The target is a BRO-N domain-containing protein from Haematospirillum.

Target sequence: MMYRAKTKHADLKGVFFRDRLLRYLEDSGVRIFESLSYSKQWWFLAQDVCRLLEIRNSRATLARLDEDDKDTLTVGTPGSTRALTIMSEDGVRRLVRTGRTSGARWARRRMKD

Starting minibinder: MEEEIKIYKERLEKLKKEVKEIAENADKQSPEEVYSKLSRIKNEVKELFEEFYSRKDFSPASYGLPEEFKRLYQEIQILLLVYEGGDPIYFN

Predicted structure:
């Protein structure tokens, strides 16, 4: 049992109990951000989602997402280029539905009851 | 109402300065100490946002303030990923 996985799981335990896809993402170690927005509360680190779905051309894939389904988070001063991409739950679902990789097919099985 | 919004802006600016100071002095502390301090501030930002948002007297002067809360909250969460020591983060 990994120390870090337990810490993250304990902090988010039960958050996604009725959504099999989101539970799969959480259990797979996809890092999750909470937005203070009530309409789009949960956002996911794009690099982790792409790794899980086995998406090799992540830059092109993320560029095709609707602007409402992605956000660029900047850390540091305006002169820094340190930034991360996060994606909305809807963005994740779109990638899972349209993906052709084995990772996407496995994730898609969690979208069925 | 305008004076109360100014107070919320000042409280938010104080939290922004605390985050900046922690990040600038991170090399003088253990990663665990940095993580703990940032976690506390994250909770304070959320609590302050909820206090502010519970006010039903939003005005044009408050325009943009909710976005400032959201951006700081997200920034702290990125910093927490850096100091938790987990999988590598690849910046754009």
């Amino acid at each position: 049992m990994m120390y870090r996985a337990k810490t993250k799981h304990a902090d988010l335990k039960g958050v996604f109990f009725r959504d099999r896809l989101l539970r799969y993402l959480e259990d797979s170690g996809v890092r999750i951000f909470e937005s203070l927005s009530y309409s789009k509360q949960w956002w996911f680190l794009a690099q982790d989602v792409c790794r899980l779905l086995e998406i090799r051309n992540s830059r092109a894939t993320l560029a095709r997402l609707d602007e409402d389904d992605k956000d660029t988070l900047t850390v540091g001063t305006p002169g820094s280029t340190r930034a991360l991409t996060i994606m909305s739950e809807d963005g994740v679902r779109r990638l899972v539905r349209t993906g052709r990789t084995s990772g996407a097919r496995w994730a898609r099985r969690r979208m069925k009851d | 109402m305008e004076e109360e919004i100014k107070i919320y802006k000042e409280r938010l600016e104080k939290l922004k300065k605390e985050v900046k100071e922690i990040a600038e002095n991170a090399d003088k502390q253990s990663p665990e100490e940095v993580y703990s301090k940032l976690s506390r501030i994250k909770n304070e930002v959320k609590e302050l946002f909820e206090e502010f948002y519970s006010r039903k007297d939003f005005s044009p002067a408050s325009y943009g303030l909710p976005e400032e809360f959201k951006r700081l909250y997200q920034e702290i969460q990125i910093l927490l990923l850096v100091y938790e020591g987990g999988d590598p983060i690849y910046f754009n």

Every structure here is computed, and every verdict on binding comes from a prediction, not a measurement.

For the Tyr53→Ser + Gln74→Ser + Gly86→Pro + Phe91→Val mutant, predicted affinity falls sharply relative to the starting design. Originally, the binder's Tyr53 rests on the target's Tyr38, Gln74 on its Leu73, and Phe91 on its strand from Arg82 to Leu84. All three side chains shrink, while proline stiffens the binder's tail. Lost surface is a plausible cause, but the mutant cannot be placed reliably on the target, so the start remains our working design.

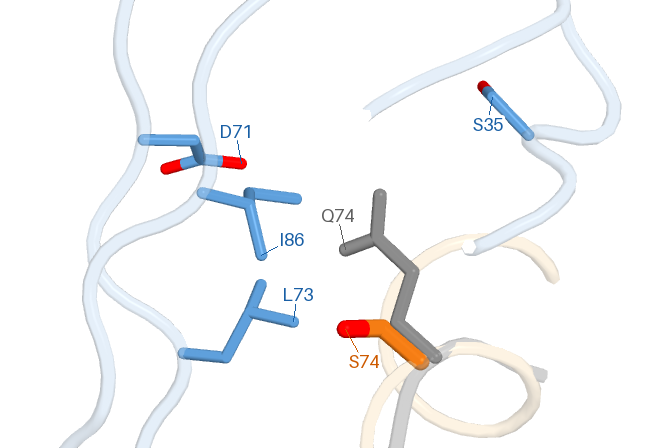
Gln74→Ser laid onto the earlier pose, with the old side chain in gray, the new in orange, and target Ser35, Asp71, Leu73 and Ile86 in blue. Each close-up shows one of several predicted models, with close polar atoms joined by dashes; the text follows the consensus of the predictions, so the two can differ.

The Ile78→Val + Gly85→Gln + Gly86→Trp substitution reduces predicted affinity. Ile78, on the binder's third helix, covers a hydrophobic patch made of target Phe33, Leu73, Val75 and Leu84; valine reaches all but Leu84. The bulky replacements for the loop glycines gain almost nothing, and the binder shifts, losing a backbone hydrogen bond to target Arg31. The glycines' flexibility may matter as much as the missing methyl group.

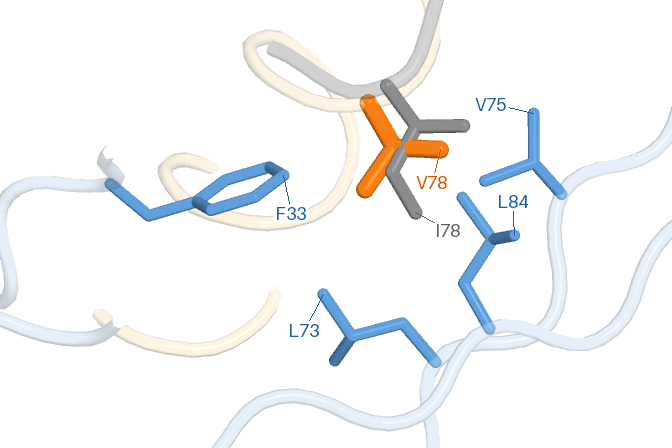
Ile78→Val with target Phe33, Leu73, Val75 and Leu84.

Next comes Arg71→Met + Glu84→Asp, and the computed verdict is a large loss. On the third helix, binder Arg71 forms a salt bridge with target Asp71, and binder Glu84 forms another with target Lys8. Methionine has no charge, aspartate has less reach, and neither keeps a steady contact. Losing both bridges probably loosens the binder, which shifts position.

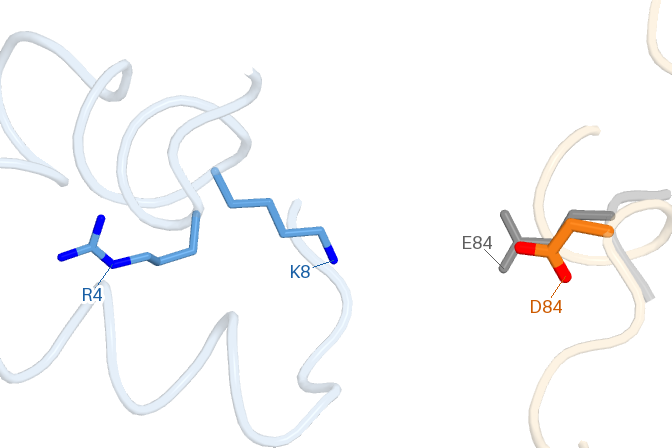
Glu84→Asp with target Arg4 and Lys8.

Introducing Phe49→Ile + Tyr53→Ala + Ile78→Asp + Leu81→Ile greatly lowers predicted affinity. The original residues all provide packing: Phe49 and Tyr53 from the second helix against target Leu36 and Tyr38, and Ile78 and Leu81 from the third around target Phe33. No trustworthy complex emerges, so we can only suspect the loss of aromatic surface and the cost of burying a carboxylate.

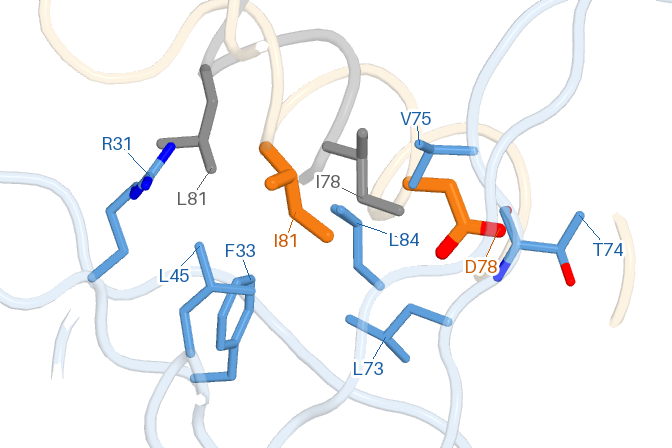
Ile78→Asp and Leu81→Ile with target Arg31, Phe33, Leu73, Val75 and Leu84.

If we apply Lys46→Asn + Phe69→Pro + Tyr73→Trp + Glu84→Lys, binding is expected to drop steeply. Binder Lys46 and Tyr73 normally hold target Glu34, by a salt bridge and a hydrogen bond, and both are replaced. Proline may distort the third helix, and the new lysine could repel target Lys8. Without a dependable pose, these explanations cannot be separated.

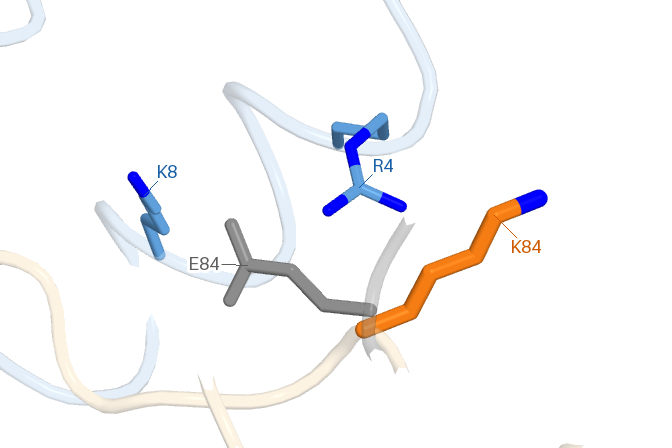
Glu84→Lys laid onto the earlier pose, with target Arg4 and Lys8.

Now change Arg71→Gln + Glu84→Ala, and the modelled hold on the target is looser. Both salt bridges disappear again: the glutamine finds no regular partner, and the alanine settles against target Tyr3. Binder Ile78 also slips off target Leu84. At least one of these charged positions seems to matter, but since they change together both times, we cannot say which.

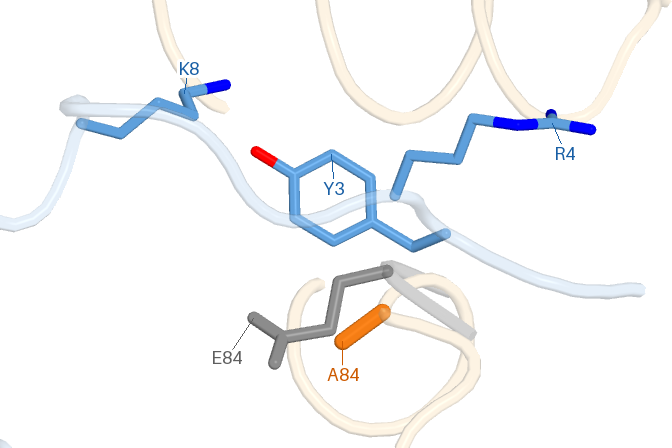
Glu84→Ala with target Tyr3, Arg4 and Lys8.

For the Lys70→Asn + Gly86→Asp + Phe91→Asp mutant, predicted affinity rises. Lys70, on the binder's third helix, simply lies against target Leu36 and Ser37. Asparagine instead hydrogen-bonds to target Ser35 and the backbone of Leu36, as a short amide is well suited to do. In the tail, Asp86 only brushes target Arg4 and Lys6, and Asp91 gives up the phenylalanine's packing. The new hydrogen bonds may outweigh that loss, though no swap is isolated. This becomes the working design.

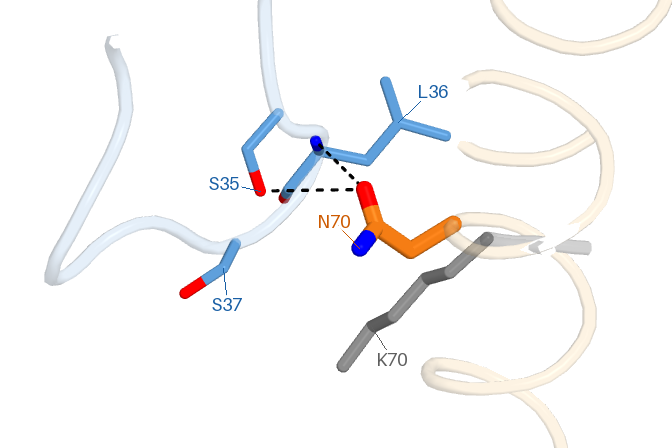
Lys70→Asn with target Ser35, Leu36 and Ser37.

The Asn43→Asp + Ile78→Ala substitution enhances predicted affinity. Position 43, on the second helix, has no lasting target contact either way. Ala78 keeps target Phe33 and Leu73 but lets go of Val75 and Leu84, so the contacts alone don't explain the gain. The binder does move, and perhaps alanine lets the helix seat better, or the added charge helps from a distance. Both swaps carry forward.

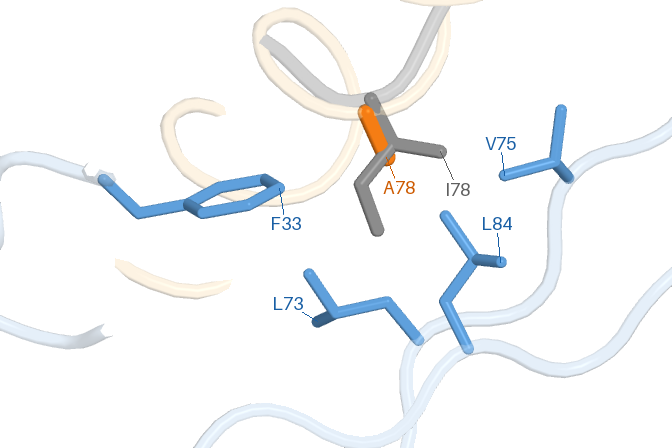
Ile78→Ala with target Phe33, Leu73, Val75 and Leu84.

We try Ala23→Tyr + Phe69→Trp + Leu79→Met + Asp87→Tyr, and the computed verdict is a loss. From the first helix, Tyr23 lies against target Gly76, Thr77 and Pro78, which alanine only grazed. The other three positions stay marginal. But the binder shifts, and its Tyr83 leaves target Thr77, so the added bulk may just displace an existing contact.

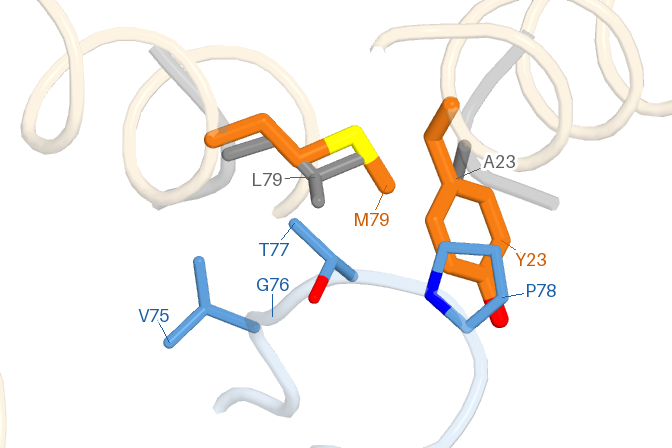
Ala23→Tyr and Leu79→Met with target Val75, Gly76, Thr77 and Pro78.

Introducing Ala23→Ile + Tyr53→Phe + Ala78→Asp lowers predicted affinity a great deal. The binder adopts a different pose: Phe53 meets target Lys13 instead of Tyr38, Ile23 meets target Thr77, and Asp78 abandons target Phe33 and Leu73 for Val75. Both mutants carrying Asp78 fare badly, which fits a hydrophobic patch rejecting charge, although both also alter Tyr53.

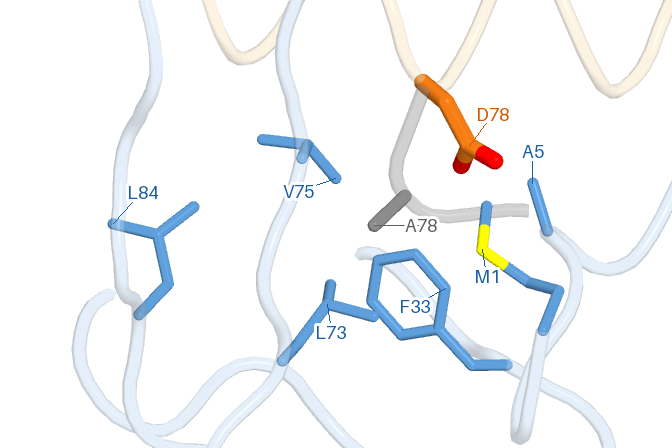
Ala78→Asp with target Phe33, Leu73, Val75 and Leu84.

Apply Asp27→Ile + Asn70→Thr, and binding is expected to go down. Threonine only skims the target loop from Ser35 to Ser37, without either of asparagine's hydrogen bonds. That supports the value of the amide, but position 27, on the first helix, also loses its contact with target Pro78 and may share the cost.

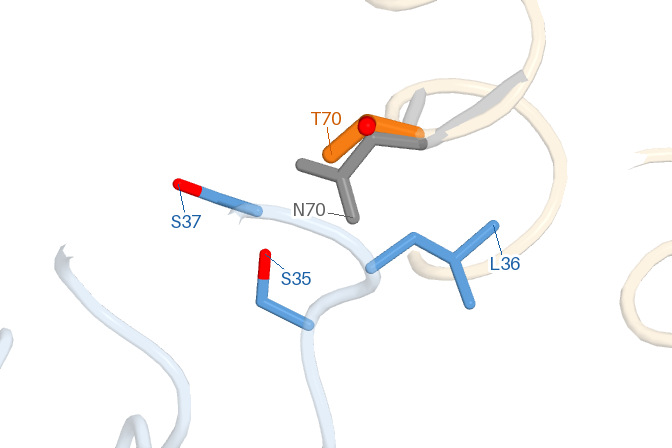
Asn70→Thr with target Ser35, Leu36 and Ser37.

With the change Gln77→Arg + Leu81→Met + Asp87→Asn, the predicted grip loosens. Binder Gln77 lies on target Phe33 and hydrogen-bonds to the backbone of Glu34; arginine keeps only the packing. Met81 retains leucine's partners, and Asn87 gains a backbone hydrogen bond to target Arg31. As the binder shifts, though, its Lys46 and Tyr73 lose their bonds to target Glu34, and its Asn70 loses one to Ser35. That unravelling probably outweighs the gains.

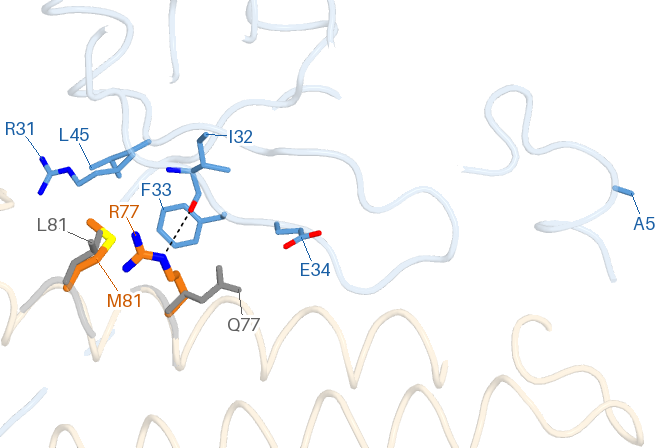
Gln77→Arg and Leu81→Met with target Arg31, Phe33 and Glu34.

For the Glu24→Asn + Phe49→Val + Tyr83→His + Glu84→Asp mutant, predicted affinity stays about level. Position 24 remains peripheral, Val49 still reaches target Leu36, and His83 drops the contact with target Thr77. By now binder Glu84 merely rests against target Lys8, with no salt bridge to lose, which may be why shortening it is tolerated here. We keep the working design as it is.

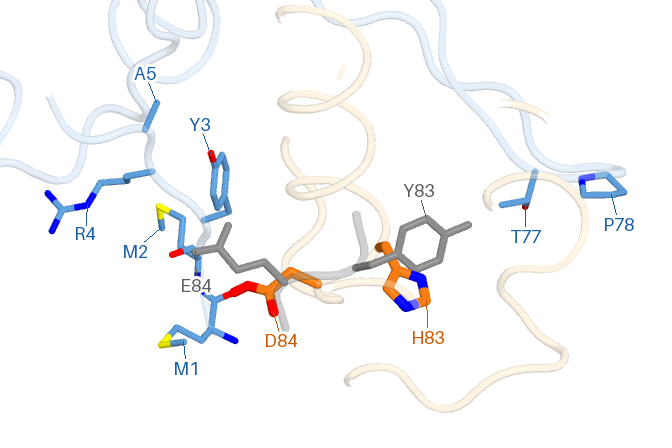
Tyr83→His and Glu84→Asp with target Met2, Arg4, Thr77 and Pro78.

The Gln74→Tyr + Ala78→Ile substitution strongly reduces predicted affinity. Yet Tyr74 adds target Ser35 and Ile86 to glutamine's contact with Leu73, and Ile78 covers the whole hydrophobic patch again. Two enlarged side chains a helical turn apart may crowd this surface. The binder shifts, its Asn70 no longer lies against target Ser35, and its Lys42 approaches the like-charged target Lys13.

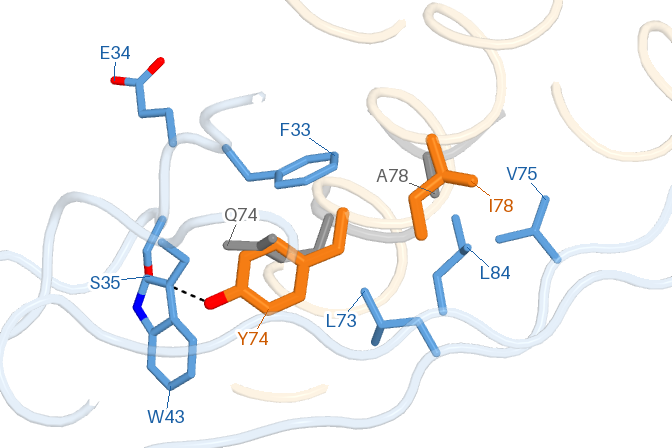
Gln74→Tyr and Ala78→Ile with target Phe33, Ser35, Leu73, Val75 and Leu84.

Next is Ser36→Asn + Tyr73→His + Leu80→Glu + Pro88→Asp, and the computed verdict is a gain. In the tail, Asp88 replaces proline's backbone hydrogen bond to target Arg31 with a salt bridge, and binder Asp86 joins in. Binder Ile89 and Tyr90 pick up target Leu45 and Val75, respectively. His73 keeps tyrosine's packing but hydrogen-bonds to the backbone of target Glu34, while Asn36 and Glu80 make little or no contact. Better anchoring of the tail is a likely contributor, and all four swaps enter the working design.

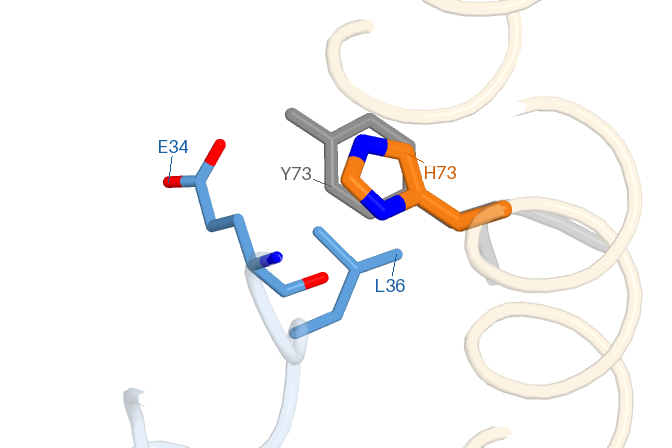
Tyr73→His with target Glu34 and Leu36.

Introducing Phe49→Ile + Gln77→Trp sharply lowers predicted affinity. Ile49 keeps target Leu36 but loses Tyr38. Tryptophan spreads over target Phe33 and its surroundings, without glutamine's hydrogen bond to the Glu34 backbone. The binder moves, breaking the salt bridge from its Lys46 to target Glu34 and pulling its first helix off target Pro78. As with arginine, a larger residue at 77 seems to disturb the fit.

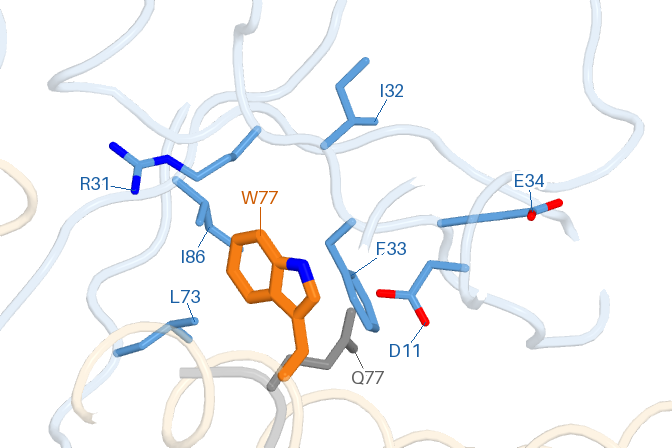
Gln77→Trp with target Arg31, Ile32, Phe33, Glu34, Leu73 and Ile86.

If we apply Tyr35→Gln + Asp91→Ser + Asn92→Met, binding is expected to weaken. Position 35 stays out of contact. In the working design, binder Asp91 now lies along the target's strand, hydrogen-bonding to the backbone of Ala83 and to both the backbone and side chain of Thr85. Serine keeps only the Ala83 bond. Met92 trades hydrogen bonds to target Gln47 and Arg59 for packing, so the tail probably misses its polar attachments.

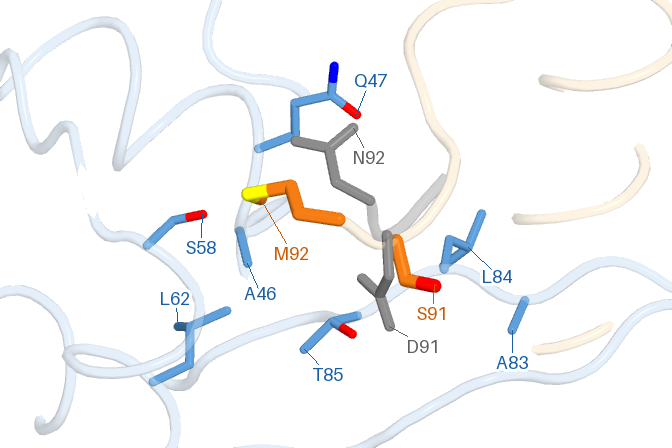
Asp91→Ser and Asn92→Met with target Gln47, Ser58, Ala83, Leu84 and Thr85.

The best design overall combines Lys70→Asn + Gly86→Asp + Phe91→Asp, then Asn43→Asp + Ile78→Ala, then Ser36→Asn + Tyr73→His + Leu80→Glu + Pro88→Asp. It is predicted to bind far better than the start, with a confidently modelled interface.

Final minibinder: MEEEIKIYKERLEKLKKEVKEIAENADKQSPEEVYNKLSRIKDEVKELFEEFYSRKDFSPASYGLPEEFNRLHQEIQALELVYEGDDDIYDN

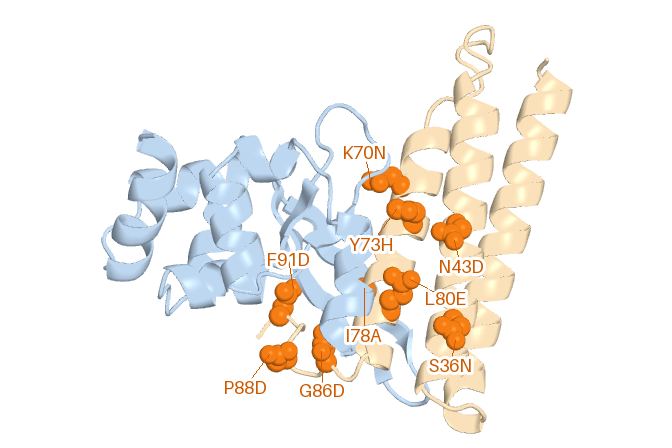
The final complex, with the target pale blue, the binder pale orange, and side chains that differ from the start as orange spheres.

So what does this target want? Remembering that the swaps come in groups, the predictions favor modest, hydrogen-bonding side chains on the binder's third helix. Asn70, His73 and Gln77 engage the target from Phe33 to Leu36, while Arg71 pairs with target Asp71. At the target's hydrophobic patch, the favored design puts Ala78 and Leu81 against Phe33, and Gln74 against Leu73.

On the second helix, they favor Lys46 facing target Glu34, a hydrophobic residue at 49 against target Leu36, and Tyr53 against target Tyr38. In the tail, they favor aspartates at 86 and 88 for target Arg31, hydrophobic packing from Ile89 and Tyr90, and polar Asp91 and Asn92 to bond with target Thr85 and Gln47.

The predictions argue against a carboxylate at binder position 78, proline within the third helix, and extra bulk at 74 or 77. Above all, they disfavor adding contact surface at the expense of the hydrogen bonds and salt bridge around the target's Glu34 and Ser35.